Engineer: This site sets a mixed chemical problem. A greasy, proline-rich loop runs straight into a pair of aspartates, and an arginine and some histidines sit close by. A binder has to offer bulk to the prolines and positive charge to the acids without crowding the arginine. The target is biphenyl 2,3-dioxygenase, a bacterial enzyme that helps break down biphenyl. The binder is a 76-residue miniprotein.

Target sequence: MGFVKVGTVDQAPPGTAKVYEVEGKSIAVCNVGGKFYAIDDACTHDGGSLDQGELDGFEIECPRHAARFDVRSGEVTAPPADDPVTTFNVRVQGNDIELEV

Starting binder: PSRDDLSEAELDALVEDHMIRWFIRQRRRRYERQGLPPPPDDPDDPDYARNSPEYRRFRRRMHDRLRQPLLDYILQ

Backbone model:
Amino acid sequence: MGFVKVGTVDQAPPGTAKVYEVEGKSIAVCNVGGKFYAIDDACTHDGGSLDQGELDGFEIECPRHAARFDVRSGEVTAPPADDPVTTFNVRVQGNDIELEV
Amino acid sequence: PSRDDLSEAELDALVEDHMIRWFIRQRRRRYERQGLPPPPDDPDDPDYARNSPEYRRFRRRMHDRLRQPLLDYILQ
Repeated sequence: MGFVKVGTVDQAPPGTAKVYEVEGKSIAVCNVGGKFYAIDDACTHDGGSLDQGELDGFEIECPRHAARFDVRSGEVTAPPADDPVTTFNVRVQGNDIELEV
Repeated sequence: PSRDDLSEAELDALVEDHMIRWFIRQRRRRYERQGLPPPPDDPDDPDYARNSPEYRRFRRRMHDRLRQPLLDYILQ
């Protein structure tokens, strides 16, 4: 089992994204209406930190040039990025947020 | 050319050209991933994609939000 605790639910309210460093990876954990999704934090256009961008429904917007990604699938949803971001499995166990890397 | 050398209409055309070409690339990729034949999109004649309901929804939702960041990127 590869799940590791990274944080708690009360630290990650709906509408927020928070980055965690896990096994050498920067992973953005996004809370959308109480459901959690995890993606690589680096925008595929230029490496911008997605956790610092706006979370708009299921889309996160890179703060540098407004590329957008669907946090559920990692697919790009607005230019100028062309490539998807990697997704990761996330689960809630009690109050704990856990990532599988 | 710099932003100051272009009319608003010319700036809008640059944004539209970038958005439609990006949309065509992404739609082609989606079809490929699904094992489907490529869509009839043509970057040199983009009217098919531009008139599609999918592009019209994307443009309506995103144009105003993307205009300034795309111009900054395109004209750097």

What holds them together at the outset?

Analyst: Two binder helices do the work. In helix 1, Trp22 lies against the target's Val76 to Pro79, while Arg25, Gln26 and Arg29 meet Asp82 and Asp83, and Arg33 pairs with Glu75. In helix 2, Phe58, Leu66 and Leu70 cover Pro79, and Arg65 reaches Glu54 and Glu61. All of this is modelled: the structures and the binding outcomes alike are computer estimates, and no experiment has tested them.

Engineer: Take p.Arg33Glu/p.Tyr55Trp/p.Arg61Met, which reverses one charge, enlarges one ring and removes another charge.

Analyst: This mutant is a far poorer predicted binder than the parent, so the starting design stays. Arg33 has a salt bridge with the target's Glu75, and Arg61 has one with Glu59 while sitting near the like-charged Arg68. Tyr55 has no steady contact. The mutant has no reliable modelled placement, so its new contacts can't be read. Glu33 would probably repel Glu75.

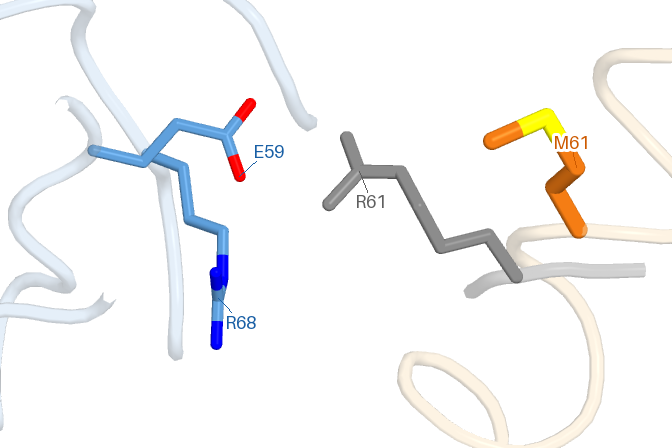
Close-up of p.Arg61Met near the target's Glu59 and Arg68, with the old side chain gray, the new one orange and target residues blue. Here and below, any dashes link polar atoms that lie close in one sampled model; a bond that most other predictions lack is treated as absent in the text.

Engineer: And p.Arg33Glu/p.Arg61Met, with Tyr55 left alone?

Analyst: Again a far poorer predicted binder, and the parent is kept. The same two salt bridges, to Glu75 and Glu59, are at stake, and again the model finds no dependable pose. Trp55 is therefore not needed for the poor result. Like charges at Glu33 and Glu75 remain a plausible cause, but Met61 is present both times and can't be cleared.

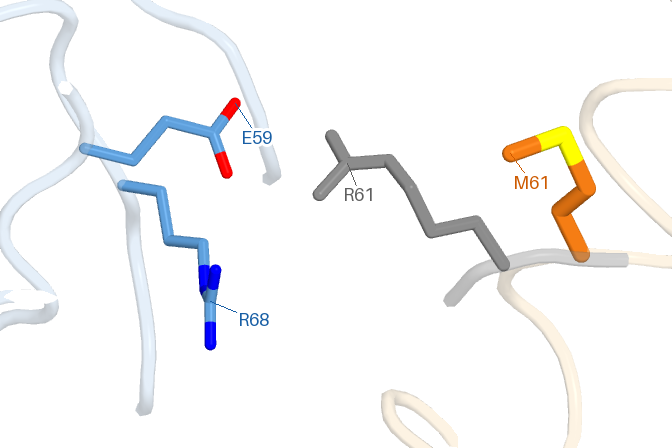
Close-up of p.Arg61Met beside the target's Glu59 and Arg68.

Engineer: Next is p.Arg25Lys/p.Leu70Tyr: one change keeps its charge, the other swaps a greasy chain for a larger ring with a hydroxyl.

Analyst: The mutant is a poorer predicted binder, and the parent stands. Arg25 forms a salt bridge with Asp82, and Leu70 rests on Pro79. Neither replacement can be placed with confidence. Lys25 keeps the positive charge, so the bulkier, more polar Tyr70 may be the worse fit, though nothing here separates the two.

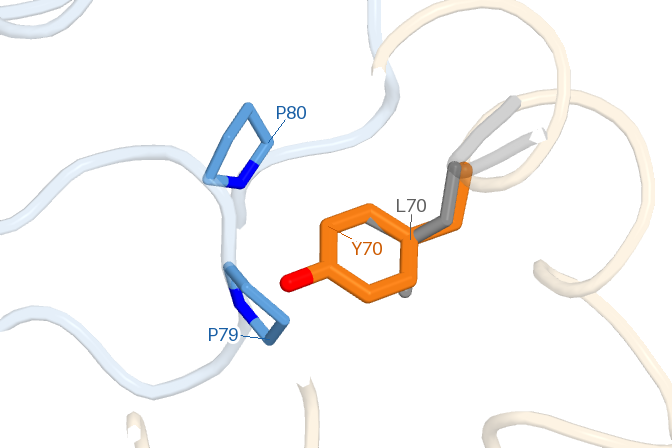
Close-up of p.Leu70Tyr near the target's Pro79 and Pro80.

Engineer: What about p.Arg25Asp/p.Pro69Ala, a charge reversal plus a trimmed proline?

Analyst: It is a far poorer predicted binder, so the design doesn't move. Arg25 loses its partnership with Asp82, and Pro69 normally covers His65 and Ala66. The mutant's pose is too uncertain to read. An aspartate facing Asp82 likely brings repulsion; the share owed to Ala69 is unknown.

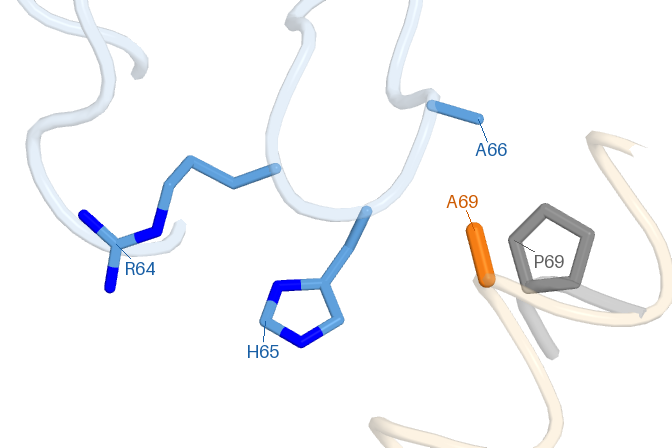
Close-up of p.Pro69Ala near the target's Arg64, His65 and Ala66.

Engineer: Now p.Arg33Ser/p.Arg65Ser/p.Leu66His, which removes two charges and puts a polar ring in place of a leucine.

Analyst: As a predicted binder this mutant is level with the parent, which is retained. Ser33 and Ser65 make no steady contact, so the salt bridges to Glu75, Glu54 and Glu61 go. His66 leaves Pro79 and only grazes Ala66 and Ala78. Meanwhile the binder's Met19 reaches Pro79 and Met62 reaches Ala78, and these new greasy contacts may offset the losses.

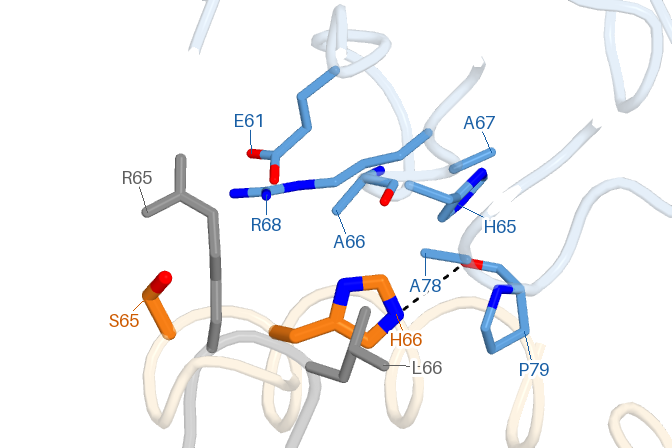
Close-up of p.Arg65Ser/p.Leu66His around the target's Glu61, Ala66, Arg68 and Pro79.

Engineer: Then p.Arg65Ala/p.Leu66Phe, a lost charge beside a gained ring?

Analyst: This one is a poorer predicted binder, and the parent is unchanged. Arg65 gives up salt bridges to Glu54 and Glu61, and Leu66 its place on Pro79, with no trustworthy new pose to show what replaces them. Since Ser65 is tolerated in the previous mutant, losing the charge isn't a sufficient explanation. Phe66 may be too large, but that is a guess.

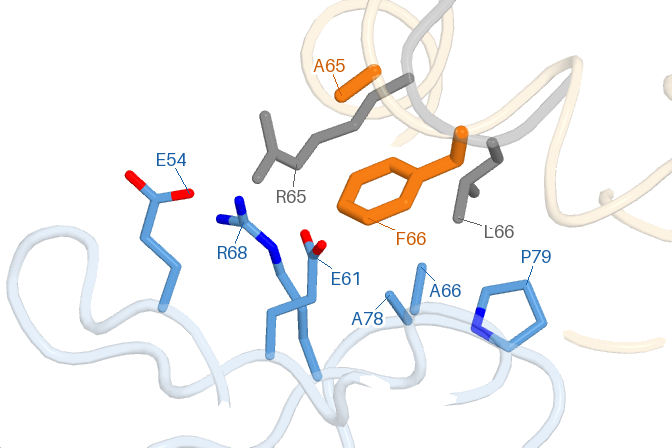
Close-up of p.Arg65Ala/p.Leu66Phe near the target's Glu54, Glu61, Ala66 and Pro79.

Engineer: Consider p.Gln26Met/p.Phe58Thr/p.Met62Tyr.

Analyst: The prediction falls a long way: a far poorer binder than the parent, which remains in place. Gln26 hydrogen-bonds to Asp82, including its backbone; Phe58 lies on Pro79, and Met62 on Arg68. No clear pose emerges for the mutant. Methionine can't replace glutamine's side-chain hydrogen bonds, which may matter here, but three changes at once leave the blame shared.

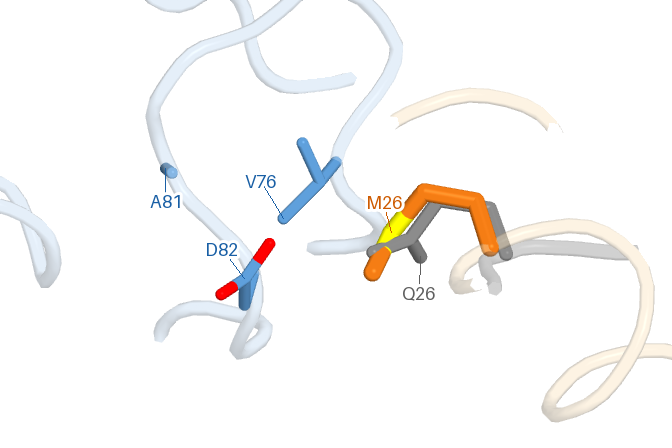
Close-up of p.Gln26Met near the target's Val76, Ala81 and Asp82.

Engineer: How does p.His18Ala/p.Gln68Glu compare?

Analyst: It is a predicted binder of about the same quality, and the parent carries on. His18 touches Pro80, and Ala18 touches nothing steadily. Residue 68 has no steady target contact before or after. The histidine's contact therefore seems to contribute little in this design.

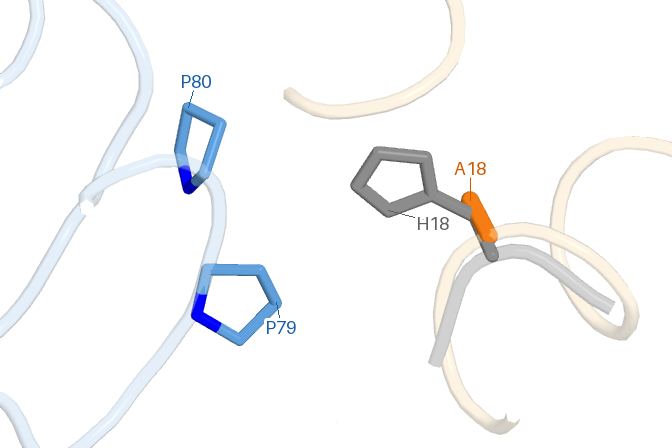
Close-up of p.His18Ala near the target's Pro79 and Pro80.

Engineer: And p.Arg29Lys/p.Arg65Phe, one charge kept and one traded for a ring?

Analyst: No real difference: the mutant matches the parent as a predicted binder and isn't carried forward. Lys29 keeps both the hydrogen bond to the backbone of Asp82 and the salt bridge with Asp83, while Phe65 has no steady contact. Retained positive charge at 29 probably helps explain the even result.

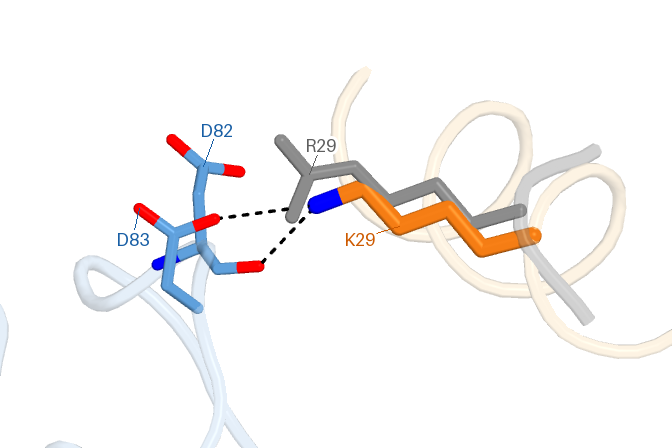
Close-up of p.Arg29Lys near the target's Asp82 and Asp83.

Engineer: Next, p.Leu36Gln/p.Tyr73Ser: a polar residue in the loop between the helices, and a small one near the end of helix 2.

Analyst: The mutant is a far better predicted binder and becomes the new parent. Residue 36 has no steady target contact in either version. Tyr73 spans His45, His65 and Pro80, whereas Ser73 keeps only His65. Contacts are lost, not gained, so they don't explain the improvement, and neither change can be credited alone.

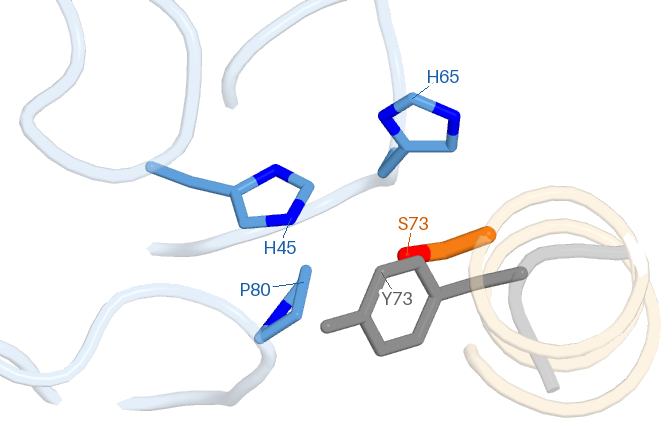
Close-up of p.Tyr73Ser near the target's His45, His65 and Pro80.

Engineer: On that new parent, try p.Glu16Leu/p.His18Leu/p.Met62Asn.

Analyst: This is a better predicted binder, and it takes over as the parent. Leu18 sits on Pro79 where His18 met Pro80, a natural greasy match that may help. Leu16 makes no steady contact. Asn62 only brushes Ala78, having let go of Arg68, and Arg65 now lies along Arg68 and hydrogen-bonds to the backbone of Ala66. Gln26 loses its contact with Val76. The three changes aren't separated.

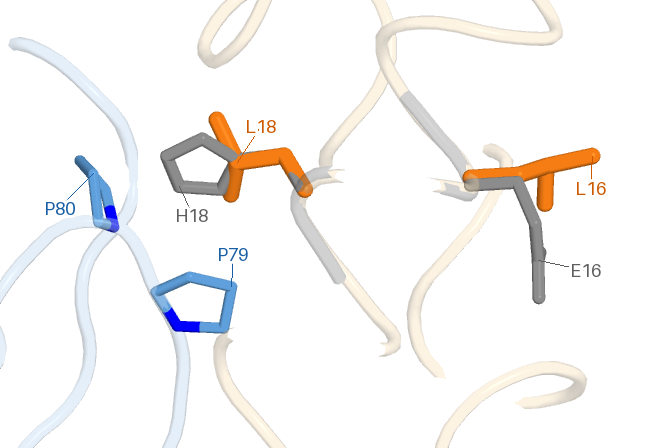
Close-up of p.Glu16Leu/p.His18Leu near the target's Pro79 and Pro80.

Engineer: From there, p.Asn62Arg/p.Asp72Glu adds a positive charge and lengthens an acid.

Analyst: It is a far poorer predicted binder, so the parent with Asn62 stays. Arg62 gains a salt bridge with Glu59 but comes close to Arg68, and that repulsion may be costly. Arg65 loses its contacts with Ala66 and Arg68, and Leu66 slips off Ala66. Glu72, like Asp72, makes only marginal contact, though Ser73 picks up a hydrogen bond to His45.

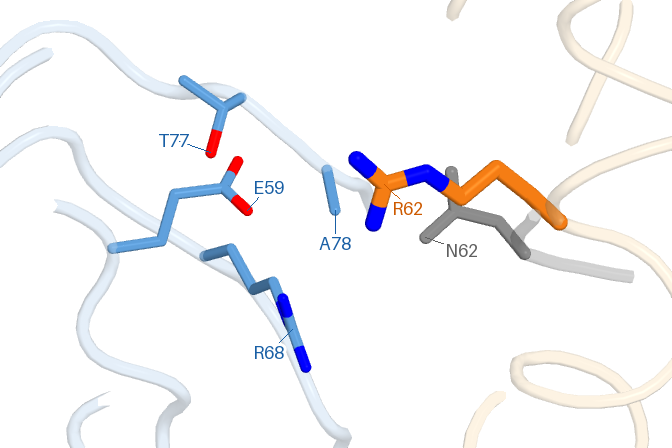
Close-up of p.Asn62Arg near the target's Glu59, Arg68, Thr77 and Ala78.

Engineer: What of p.Leu66Lys/p.Asp72Pro?

Analyst: Far poorer as a predicted binder; the parent holds. Leu66 covers Ala66 and Pro79, and Asp72 lightly touches His65. The mutant can't be placed reliably. A charged lysine is a likely mismatch for that greasy patch, but the proline, introduced into a helix, is an equally open suspect.

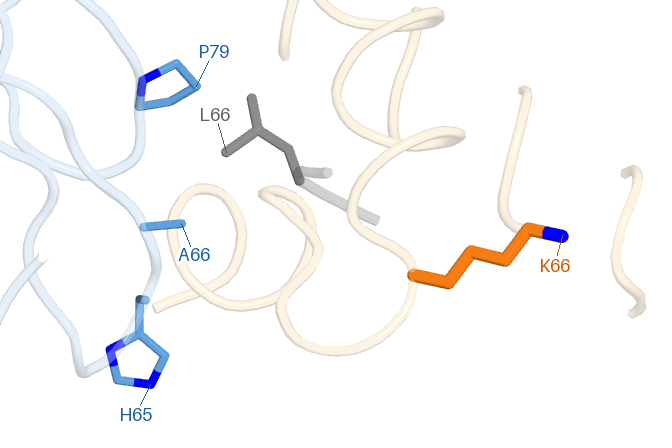
Close-up of p.Leu66Lys, laid onto the earlier design's pose, near the target's His65, Ala66 and Pro79.

Engineer: And p.Arg29Tyr/p.Phe58Glu/p.Arg65Trp?

Analyst: Another far poorer predicted binder, leaving the parent as it is. Arg29 serves Asp82 and Asp83, Phe58 covers Pro79, and Arg65 pairs with Glu61. The replacements have no dependable pose. Tyr29 lacks the positive charge that suits two aspartates, which may be part of the trouble.

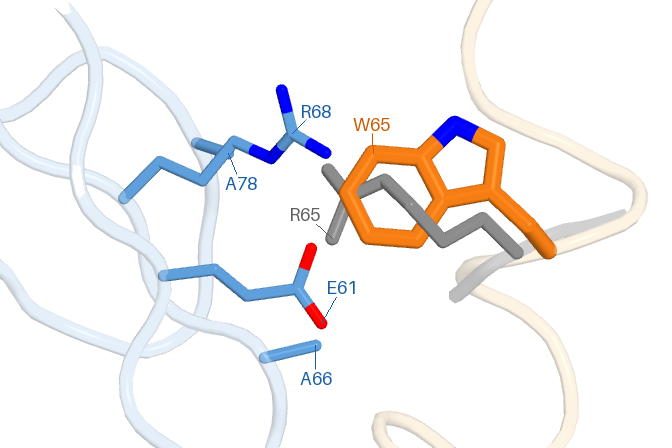
Close-up of p.Arg65Trp near the target's Glu61, Ala66, Arg68 and Ala78.

Engineer: Then p.Trp22Tyr/p.Gln26Leu/p.Arg65Asn?

Analyst: The mutant is a much poorer predicted binder, and the parent is kept. Trp22 spreads over Val76 to Pro79 and hydrogen-bonds to the backbone of Ala81; Gln26 holds Asp82; Arg65 holds Glu61. None of the new contacts can be read with confidence. Leu26 can't hydrogen-bond through its side chain, one plausible loss among three.

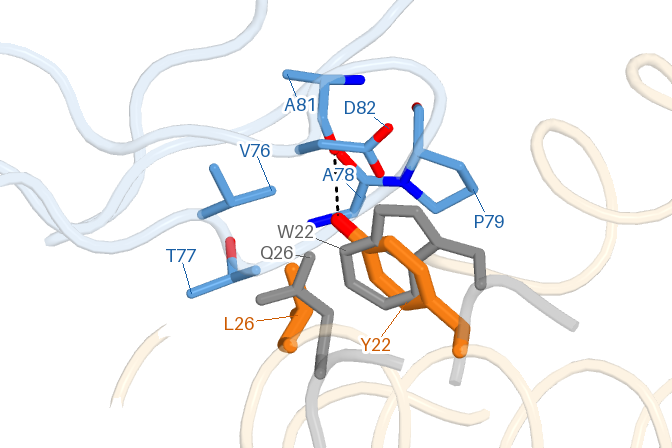
Close-up of p.Trp22Tyr/p.Gln26Leu near the target's Val76 to Pro79, Ala81 and Asp82.

Engineer: Finally, p.Arg29His/p.Arg65Ala/p.Leu66Phe.

Analyst: It is a far poorer predicted binder, and the parent survives. Here the pose is readable. His29 still hydrogen-bonds to Asp82 and Asp83 but loses the salt bridge, perhaps because histidine is a weaker positive partner. Ala65 touches nothing steadily. Phe66 covers Ala78 and Pro79, yet Leu18 and Phe58 both leave Pro79. New contacts from Arg25, Arg33 and Ser73 don't make up for this in the prediction.

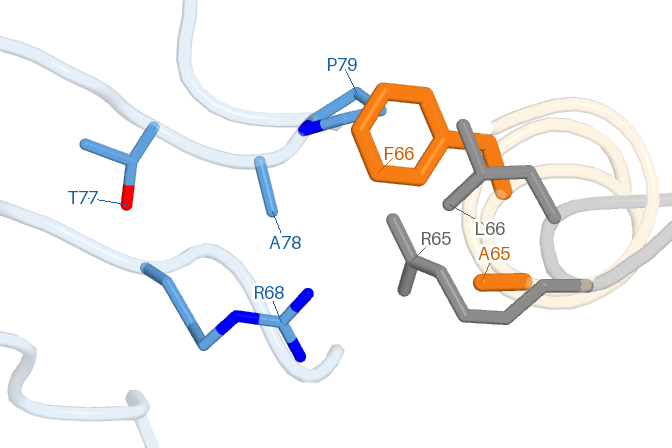
Close-up of p.Arg65Ala/p.Leu66Phe, with the old binder laid onto the new pose, near the target's Arg68, Thr77, Ala78 and Pro79.

Engineer: Which design stands at the end?

Analyst: The one carrying p.Glu16Leu/p.His18Leu/p.Leu36Gln/p.Met62Asn/p.Tyr73Ser, a far better predicted binder than the starting design.

Final binder: PSRDDLSEAELDALVLDLMIRWFIRQRRRRYERQGQPPPPDDPDDPDYARNSPEYRRFRRRNHDRLRQPLLDSILQ

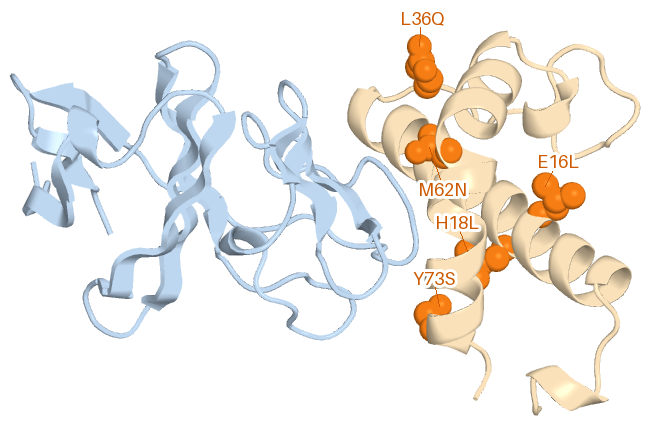
The whole final complex, with the target pale blue, the binder pale orange and the side chains that differ from the start shown as orange spheres.

Engineer: So what does this target want from a binder?

Analyst: The predictions favor positive charge facing the acidic loop. At 29, lysine is tolerated, while tyrosine and histidine appear only in far poorer mutants. Arg25 also looks worth keeping. At 33, serine is tolerated but glutamate accompanies two large losses, so avoid a negative charge facing Glu75. Gln26 suits Asp82, and both greasy replacements come with heavy losses.

Around Pro79, they favor greasy side chains: Trp22, Phe58, Leu66 and Leu70, with Leu18 a promising addition. Lysine at 66 looks risky, and phenylalanine there does poorly both times, though always alongside Ala65. Near Arg68, a small neutral Asn62 sits in the best design, while Arg62 appears in a far poorer one. Position 65 is less clear, since serine and phenylalanine are tolerated in the starting design but other replacements accompany losses. Ser73 belongs to the largest gain, for reasons the contacts don't show. Most of these changes come in groups, so each lesson is a lead to test singly.